The target is the antitoxin Xre/MbcA/ParS-like toxin-binding domain-containing protein from Dactylosporangium.

Target sequence: MGASPAVADAVADDPALDDLALLDTAEQVWGPDLLAYLLGAGLDAPLAGWSAEAALADPAARTRLHCVLEVQRLFDLGSVARAWARDLHPALGFRSPASVIRTGDEHERRTVLELAERDSLKPR

Starting binder: SKLFKKLLKQLIKIFQKKAKKSKKKDKKTASELRKEALEEFKRKAEAGELEDDDGVDLSFYVGGAGDANYLALNDALHEYIQEKLAQ

Computed backbone of the complex, before any changes:
Amino acid sequence: MGASPAVADAVADDPALDDLALLDTAEQVWGPDLLAYLLGAGLDAPLAGWSAEAALADPAARTRLHCVLEVQRLFDLGSVARAWARDLHPALGFRSPASVIRTGDEHERRTVLELAERDSLKPR
Amino acid sequence: SKLFKKLLKQLIKIFQKKAKKSKKKDKKTASELRKEALEEFKRKAEAGELEDDDGVDLSFYVGGAGDANYLALNDALHEYIQEKLAQ
Repeated sequence: MGASPAVADAVADDPALDDLALLDTAEQVWGPDLLAYLLGAGLDAPLAGWSAEAALADPAARTRLHCVLEVQRLFDLGSVARAWARDLHPALGFRSPASVIRTGDEHERRTVLELAERDSLKPR
Repeated sequence: SKLFKKLLKQLIKIFQKKAKKSKKKDKKTASELRKEALEEFKRKAEAGELEDDDGVDLSFYVGGAGDANYLALNDALHEYIQEKLAQ
């Protein structure tokens, strides 16, 4: 422990740094391409120029990240989470869970989490 | 529904054909190719020219670089269908 007061104040006053730590865990599970899509990267821009760090300046991207982290927690295996998120889901009108996380409102994201909880309990 | 999956397969097929041709001239971006594929898909759909072909398997897991493009095509089709239903 024992960080200086100035260092502790800087860390405590910047919630984006907490999200940056969480972002690293998400990139390991989802990969950079799918994670960029999930967090709202522009469809008309090359994904290669997109930065997850810069995207976290957007409050909407931070909200999406929290949803993404909950989905990742619910599935035991990242490969299963990725497959689930990209598949067409009947309960979402054949939108993918990824699409709903990217574009949906709070209610729609809550629905995705309910479906993830339900679907993650099924035998593999 | 079953119909939506058939339409998505047709859109993906059009995109794949355009991407293959693009390699020979000047490489177009994925965004440019998606836009062109959507426009051709719309024209064929409205003219009654879409093939009843479901040879594209949507159930395969695709890791990494292809996921965003697949999802962008899915989003574009969904938007088109919603627009048509609103008319």

All structures and binding outcomes here are computed predictions, not measurements.

## Mutant 1

Q: Binder Ala68 touches target Tyr37, and its backbone hydrogen-bonds to target Asp33. Binder Asp75 hydrogen-bonds to target Tyr37 and Ser99. True or false: mutating alanine 68 to lysine and aspartate 75 to glutamate would cost some binding.

A: True, predicted binding falls, and the starting design remains the baseline. The mutant cannot be placed reliably. Lysine may crowd the interface, or glutamate may overshoot its partners.

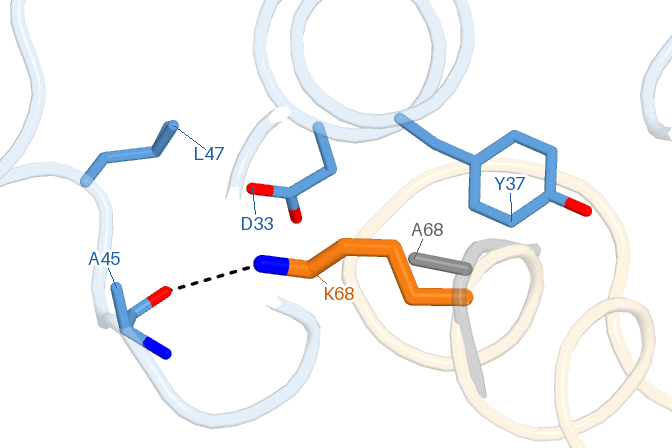
Alanine 68 to lysine near target Asp33 and Tyr37, with the old side chain gray, the new one orange and target residues blue. Throughout, dashed lines are the polar contacts of just the one model drawn; some don't hold up in repeat predictions, and the text doesn't count them.

## Mutant 2

Q: Binder Gly64 grazes target Asp33, Ala68 contacts target Asp33 and Tyr37, and Leu71 rests against target Tyr37, Arg86 and Ala98. Should glycine 64 to glutamine, alanine 68 to methionine and leucine 71 to arginine go into affinity maturation?

A: No; they seem to undermine predicted binding badly. No trustworthy complex emerges. Arginine may be bringing positive charge into a largely nonpolar contact beside target Arg86.

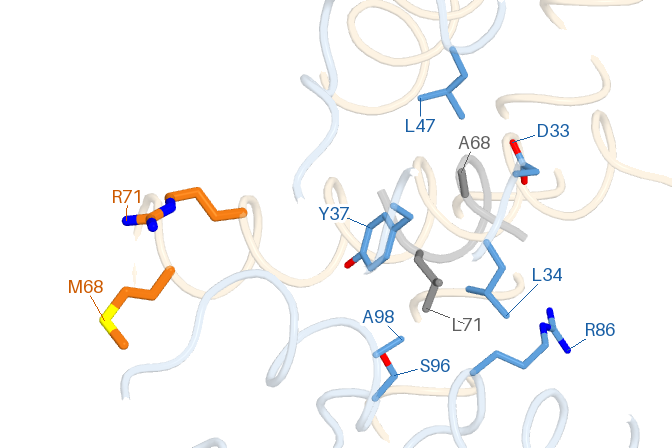
Alanine 68 to methionine and leucine 71 to arginine, overlaid on the earlier pose near target Tyr37 and Arg86.

## Mutant 3

Q: Binder Leu8 and Lys27 make no lasting target contact, and Tyr61 brushes target Arg86. Are leucine 8 to valine, lysine 27 to glutamate and tyrosine 61 to asparagine predicted to strengthen or weaken binding?

A: They are predicted to strengthen it, and this becomes the baseline. None of the new residues steadily touches the target, and binder Lys5 leaves target Leu88, so the contacts do not explain the gain.

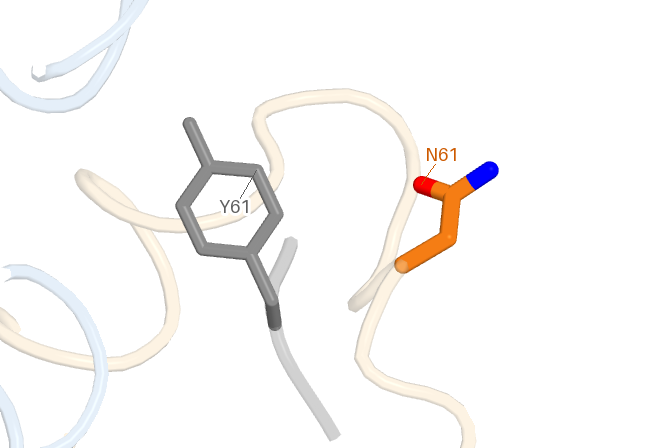
Tyrosine 61 to asparagine, with no target residue near enough to draw.

## Mutant 4

Q: Binder Lys5 now forms a salt bridge with target Asp87, while Leu71 sits against target Tyr37, Arg86 and Ala98. Is binding preserved, improved or reduced after lysine 5 to leucine and leucine 71 to phenylalanine?

A: Greatly reduced, in the prediction, with no dependable pose. Leucine cannot form the salt bridge, and a rigid ring may be too bulky at 71.

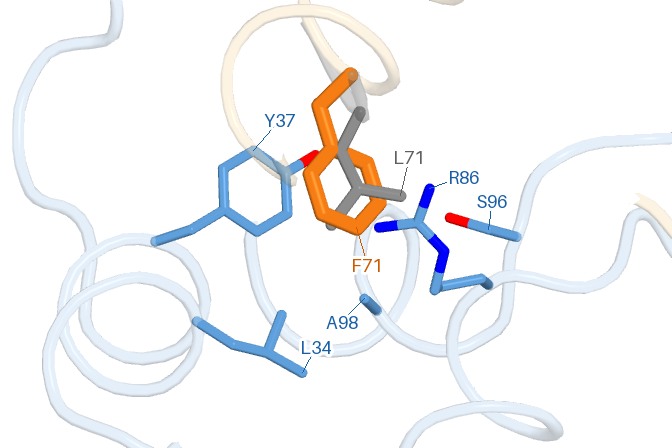
Leucine 71 to phenylalanine among target Tyr37, Arg86 and Ala98.

## Mutant 5

Q: Binder Ser1 touches target Phe94, Ala30 skims target Leu43 and Asp44, and Ser31 skims that same aspartate. With serine 1 to arginine, alanine 30 to methionine and serine 31 to alanine, is binding worse than the baseline's?

A: Yes, it is predicted to be worse. Ala31 settles against target Asp44, but Arg1 only grazes target Phe94 and Met30 finds no steady partner. The longer side chains may fit these edges poorly.

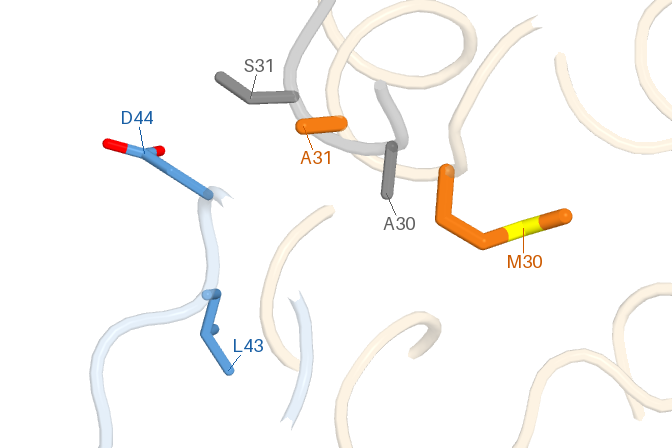
Alanine 30 to methionine and serine 31 to alanine beside target Leu43 and Asp44.

## Mutant 6

Q: Binder Val8 has no steady contact, and Ala30 brushes target Leu43 and Asp44. Binder Asp67 salt-bridges target Arg86, touches target Leu34 and makes a backbone hydrogen bond to the like-charged target Asp33. True or false: valine 8 to leucine, alanine 30 to methionine and aspartate 67 to alanine would cost binding.

A: True, the model expects a loss. Ala67 touches target Arg86 without a charge to pair, while Leu8 and Met30 hold no contact. The binder shifts, gaining target Gly93 and Phe94 contacts but losing those of its Phe4 and Ala68. The missing salt bridge may contribute.

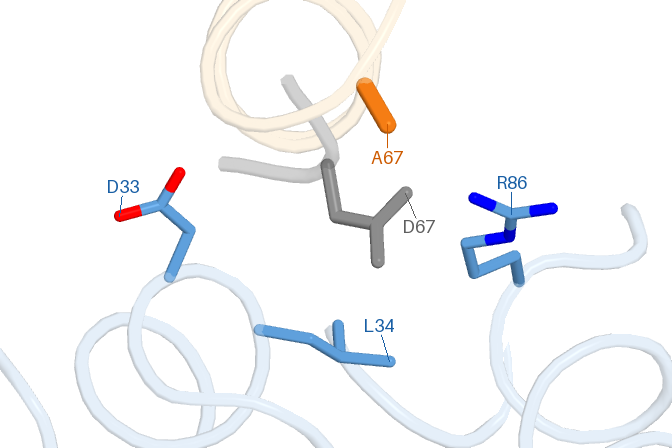
Aspartate 67 to alanine near target Asp33, Leu34 and Arg86.

## Mutant 7

Q: Binder Ser1 meets target Phe94, Phe4 meets target Leu88, and Asp67 pairs with target Arg86. Should serine 1 to alanine, phenylalanine 4 to tyrosine and aspartate 67 to glutamine be taken into affinity maturation?

A: No; computed binding declines. Ala1 keeps its contact and Tyr4 reaches both target Leu88 and Phe94. However, Gln67 offers target Arg86 only a neutral hydrogen bond, probably a weaker substitute, and binder Tyr70 loses touch with that arginine.

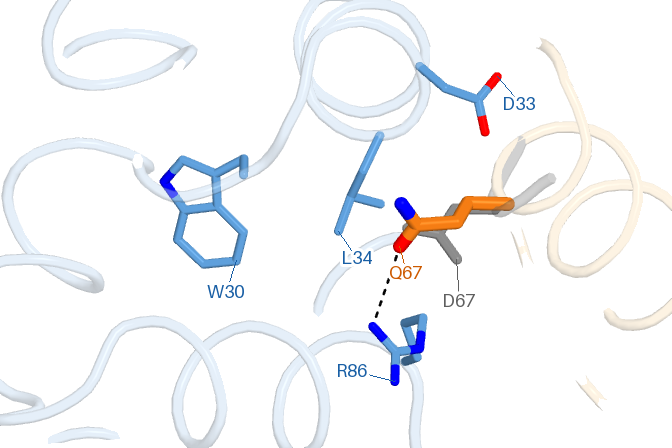
Aspartate 67 to glutamine near target Asp33, Leu34 and Arg86.

## Mutant 8

Q: Binder Ser59 has no steady partner, and Asn74 just reaches target Arg86. Are serine 59 to proline and asparagine 74 to glutamine predicted to strengthen or weaken binding?

A: The prediction is stronger binding, and both join the baseline. Gln74 hydrogen-bonds to target Ser96 and the backbone of target Arg86, probably thanks to its extra carbon. Pro59 makes no contact but may stiffen its loop. Binder Asp67 also escapes the charge of target Asp33, though binder Ala68 and Tyr70 lose some packing.

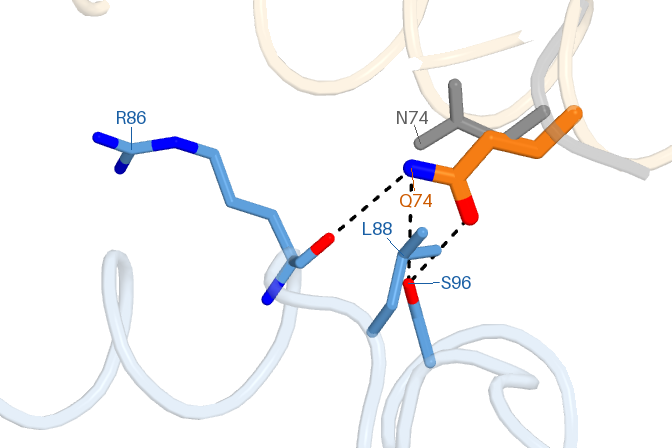
Asparagine 74 to glutamine beside target Arg86, Leu88 and Ser96.

## Mutant 9

Q: Binder Asp67 pairs with target Arg86, Ala68 touches target Asp33, and Leu71 contacts target Tyr37, Arg86 and Ala98. Do aspartate 67 to glutamate, alanine 68 to tyrosine and leucine 71 to phenylalanine preserve, improve or reduce binding?

A: They sharply reduce modelled binding and leave no reliable pose. All three add bulk to one helix face, which may hold it off the target.

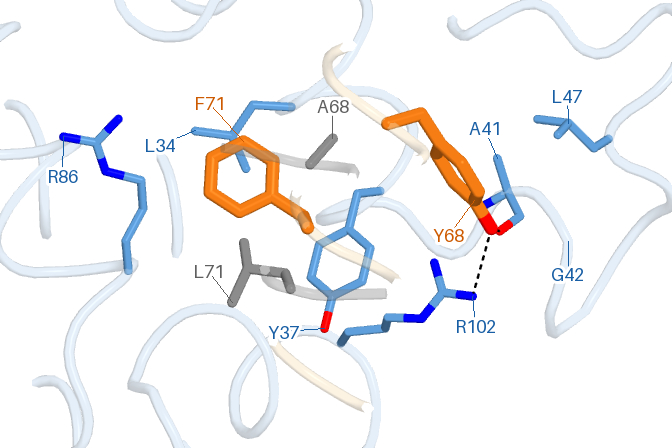
Alanine 68 to tyrosine and leucine 71 to phenylalanine near target Leu34, Tyr37 and Arg86.

## Mutant 10

Q: Binder Arg34 hydrogen-bonds to the backbone of target Phe94, Asp67 pairs with target Arg86, and Asp75 bonds to target Tyr37 and Ser99. Do arginine 34 to serine, aspartate 67 to tryptophan and aspartate 75 to asparagine leave binding below the baseline's?

A: Yes, far below by prediction, and the placement is uncertain. Three polar contacts are disturbed together, so none can be singled out.

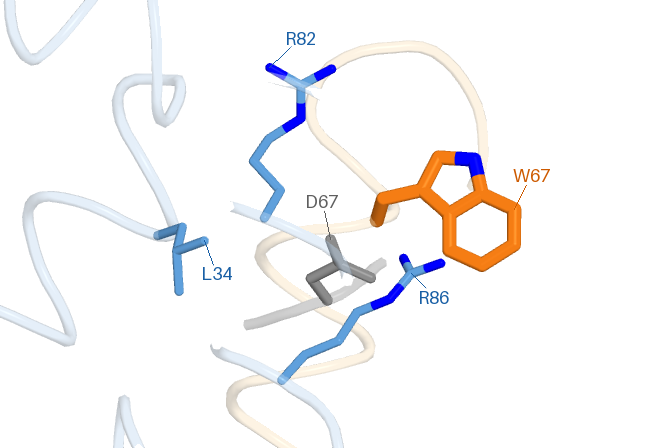
Aspartate 67 to tryptophan near target Leu34, Arg82 and Arg86.

## Mutant 11

Q: Binder Leu38 leans on target Leu88, and Asp67 contacts target Leu34 and Arg86. True or false: leucine 38 to isoleucine and aspartate 67 to alanine would sacrifice some binding.

A: True, predicted binding drops. Ala67 keeps target Leu34 and makes a backbone bond to target Asp33, but the salt bridge is gone. Ile38, branching closer to its backbone, loses target Leu88. Either loss could matter.

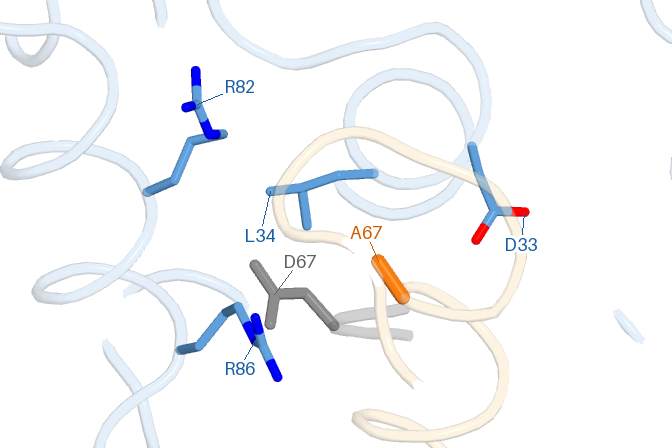
Aspartate 67 to alanine beside target Asp33, Leu34 and Arg86.

## Mutant 12

Q: Binder Arg34 bonds to the target Phe94 backbone, while Leu71 and Asp75 both engage target Tyr37. Do arginine 34 to tyrosine, leucine 71 to tyrosine and aspartate 75 to valine belong in affinity maturation?

A: No; they are expected to damage binding severely, and no credible complex forms. Valine's side chain cannot hydrogen-bond, and another ring at 71 may crowd the site.

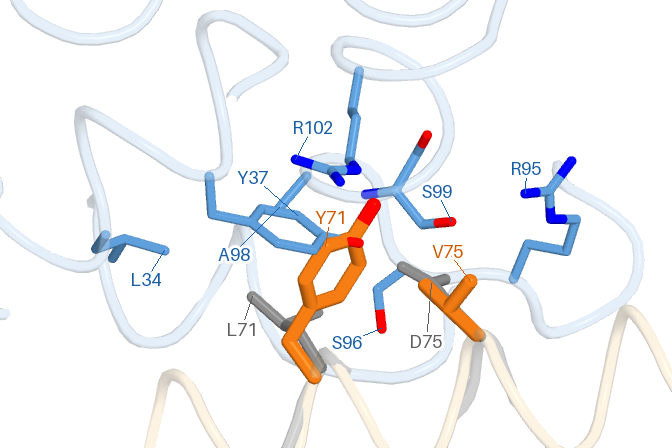
Leucine 71 to tyrosine and aspartate 75 to valine, overlaid on the earlier pose near target Tyr37, Ala98 and Ser99.

## Mutant 13

Q: Binder Asp67 pairs with target Arg86, Ala68 touches target Asp33, and Ala72 grazes target Tyr37. Are aspartate 67 to serine, alanine 68 to leucine and alanine 72 to phenylalanine predicted to strengthen or weaken binding?

A: They are predicted to weaken it greatly, leaving the pose unresolved. Beyond the lost charge, the two alanines may sit where larger groups have little room.

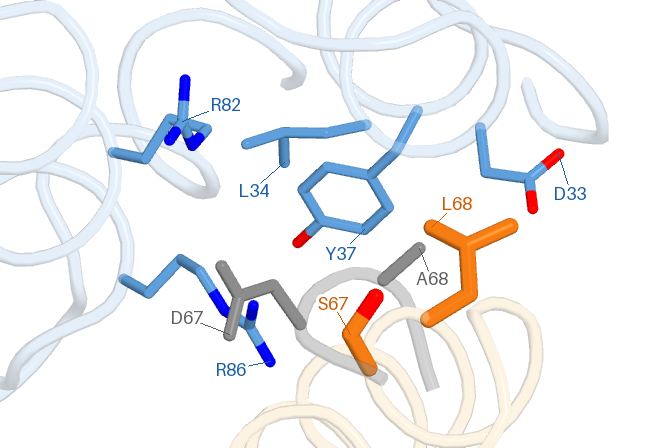
Aspartate 67 to serine and alanine 68 to leucine near target Asp33, Tyr37 and Arg86.

## Mutant 14

Q: Binder Lys35 lies against target Leu88 and Phe94, Leu71 against target Tyr37, Arg86 and Ala98, and His78 against target Arg95. Is binding preserved, improved or reduced after lysine 35 to glutamate, leucine 71 to isoleucine and histidine 78 to arginine?

A: Computed binding is heavily reduced. Glu35 loses both contacts, and Ile71 misses target Ala98. Arg78 gains a bond to the target Phe94 backbone but puts positive charge beside target Arg95. That charge or the lost packing may be responsible.

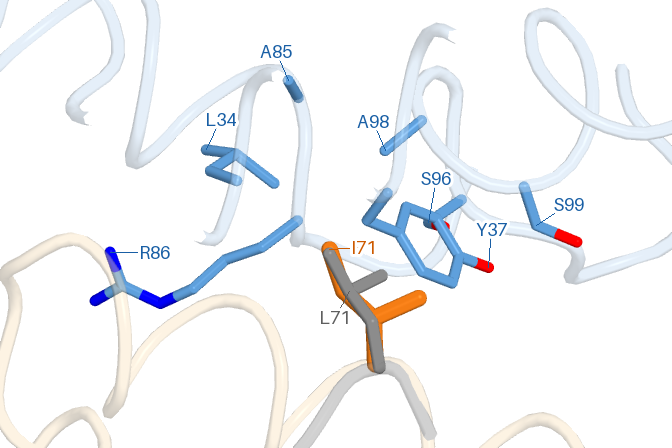
Leucine 71 to isoleucine among target Tyr37, Arg86 and Ala98.

## Mutant 15

Q: Binder Arg34 bonds to the target Phe94 backbone, Asp67 pairs with target Arg86, and Leu71 contacts target Tyr37, Arg86 and Ala98. With arginine 34 to glutamine, aspartate 67 to glycine and leucine 71 to valine, is binding worse than the baseline's?

A: No, the predictions are comparable, and the baseline stays. Gln34 keeps the bond and adds target Leu88, Gly67 merely brushes target Arg86, and Val71 misses target Ala98. The binder shifts: its Gly66 backbone bonds to target Arg86, while its Ser31 and Ala65 reach target Phe94 and Asp33, respectively. These gains may offset the lost salt bridge.

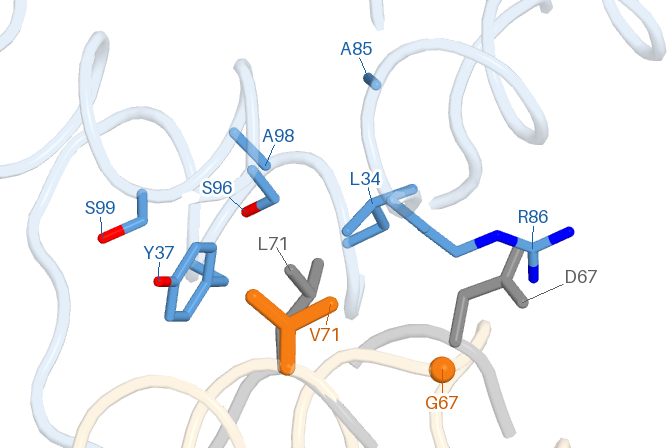
Aspartate 67 to glycine and leucine 71 to valine near target Leu34, Tyr37 and Arg86.

## Mutant 16

Q: Binder Glu32, Ala65 and Glu79 make no steady target contact. True or false: glutamate 32 to lysine, alanine 65 to aspartate and glutamate 79 to lysine would cost binding.

A: False; predicted binding rises, and this becomes the baseline. The new residues make no steady contact either, so the cause is unclear. Longer-range charge effects are one possibility.

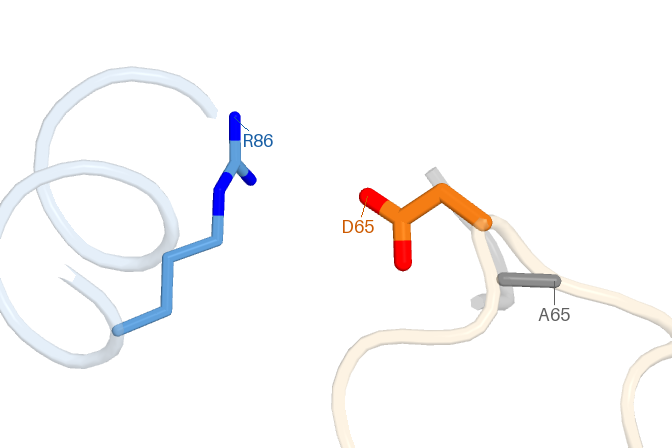
Alanine 65 to aspartate, shown with target Arg86.

## Mutant 17

Q: Binder Phe4 and Gly55 now have no lasting target contact, and Ala72 skims target Tyr37. Should phenylalanine 4 to tyrosine, glycine 55 to aspartate and alanine 72 to methionine enter affinity maturation?

A: No; modelled binding falls steeply. Only Met72 meets the target, at Tyr37, and it may lever the binder aside. The shifted pose gains backbone bonds to target Asp33, but binder Lys35, Leu38 and Leu71 lose target Phe94, Leu88 and Ala98, respectively.

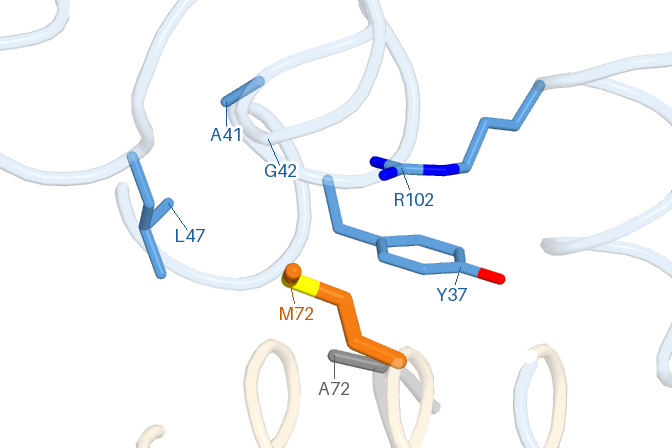
Alanine 72 to methionine near target Tyr37, Leu47 and Arg102.

## Mutant 18

Q: Binder Asp67 pairs with target Arg86, and Asp75 bonds to target Tyr37 and Ser99. Are aspartate 67 to glutamate and aspartate 75 to tryptophan predicted to strengthen or weaken binding?

A: Much weaker binding is predicted, with no convincing placement. Glutamate keeps the charge but changes the reach, and tryptophan probably cannot replace a compact hydrogen-bond acceptor.

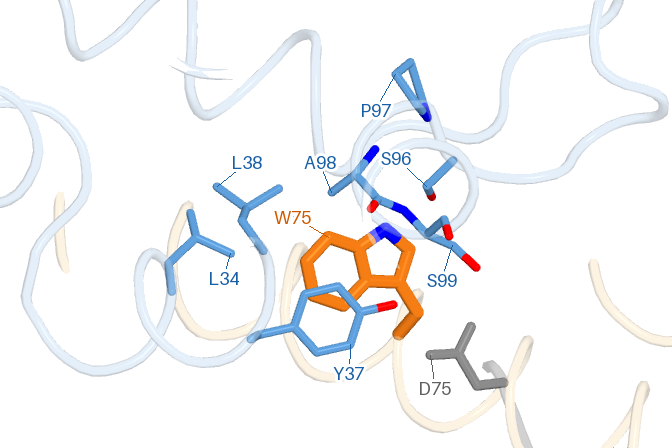
Aspartate 75 to tryptophan, overlaid on the earlier pose near target Tyr37 and Ser99.

## Mutant 19

Q: Binder Pro59 and Gly63 lack steady contacts, and Gln74 hydrogen-bonds to target Ser96. Is binding preserved, improved or reduced after proline 59 to aspartate, glycine 63 to lysine and glutamine 74 to leucine?

A: The model has it greatly reduced. Leu74 loses the hydrogen bond and only grazes target Leu88, while Asp59 and Lys63 find no partner. The binder shifts, bringing its Phe4 onto target Pro46. Both mutations from mutant 8 are replaced, so the lost amide, the altered loop or both could be the cause.

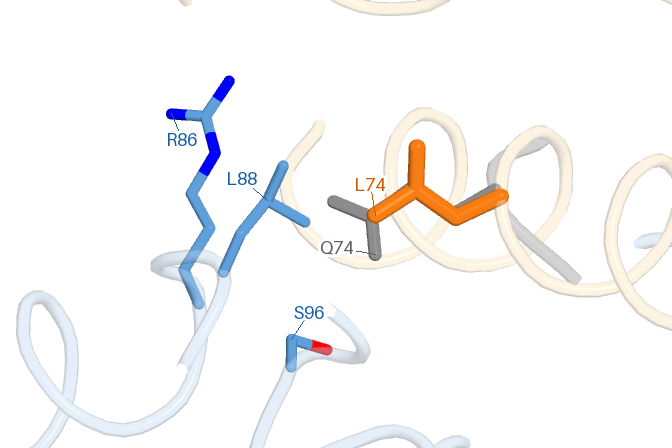
Glutamine 74 to leucine beside target Arg86, Leu88 and Ser96.

## What the predictions favor

The best design is mutant 16, which also carries the mutations of mutants 3 and 8. Its interface is modelled with confidence, and its predicted binding is far better than the starting design's.

Final binder: SKLFKKLVKQLIKIFQKKAKKSKKKDEKTASKLRKEALEEFKRKAEAGELEDDDGVDLPFNVGGDGDANYLALQDALHKYIQEKLAQ

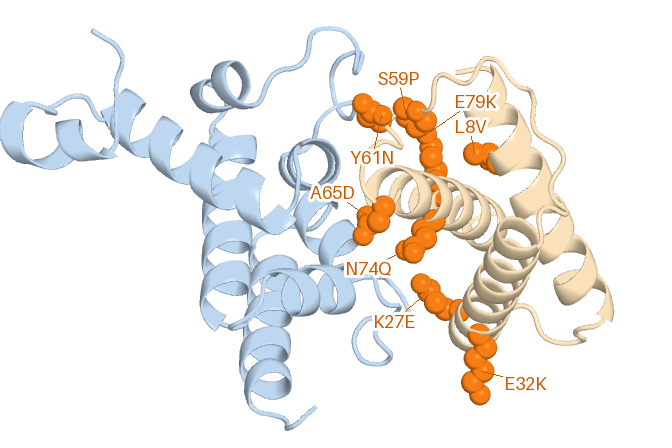
The final complex, with the target pale blue, the binder pale orange and side chains that differ from the start as orange spheres.

No mutation was tried alone, so these preferences are inferred. The binder's third helix carries most of the interface. The predictions favor aspartate at 75 for the hydroxyls of target Tyr37 and Ser99, glutamine at 74 for target Ser96, and leucine at 71 against target Tyr37 and Ala98. They also favor aspartate at 67 to pair with target Arg86, although glycine there, with valine at 71 and glutamine at 34, holds level in a shifted pose. Binder His78 rests on target Arg95.

On the binder's second helix, the predictions favor a long hydrogen-bond donor at 34 for the target Phe94 backbone, with Lys35 and Leu38 covering the nonpolar patch of target Leu88 and Phe94.

They disfavor enlarging binder Ala68 or Ala72, putting a ring or a charge at 71, and replacing Asp75. Every gain leaves these positions intact, and apart from Gln74, the retained mutations lie outside steady contact with the target.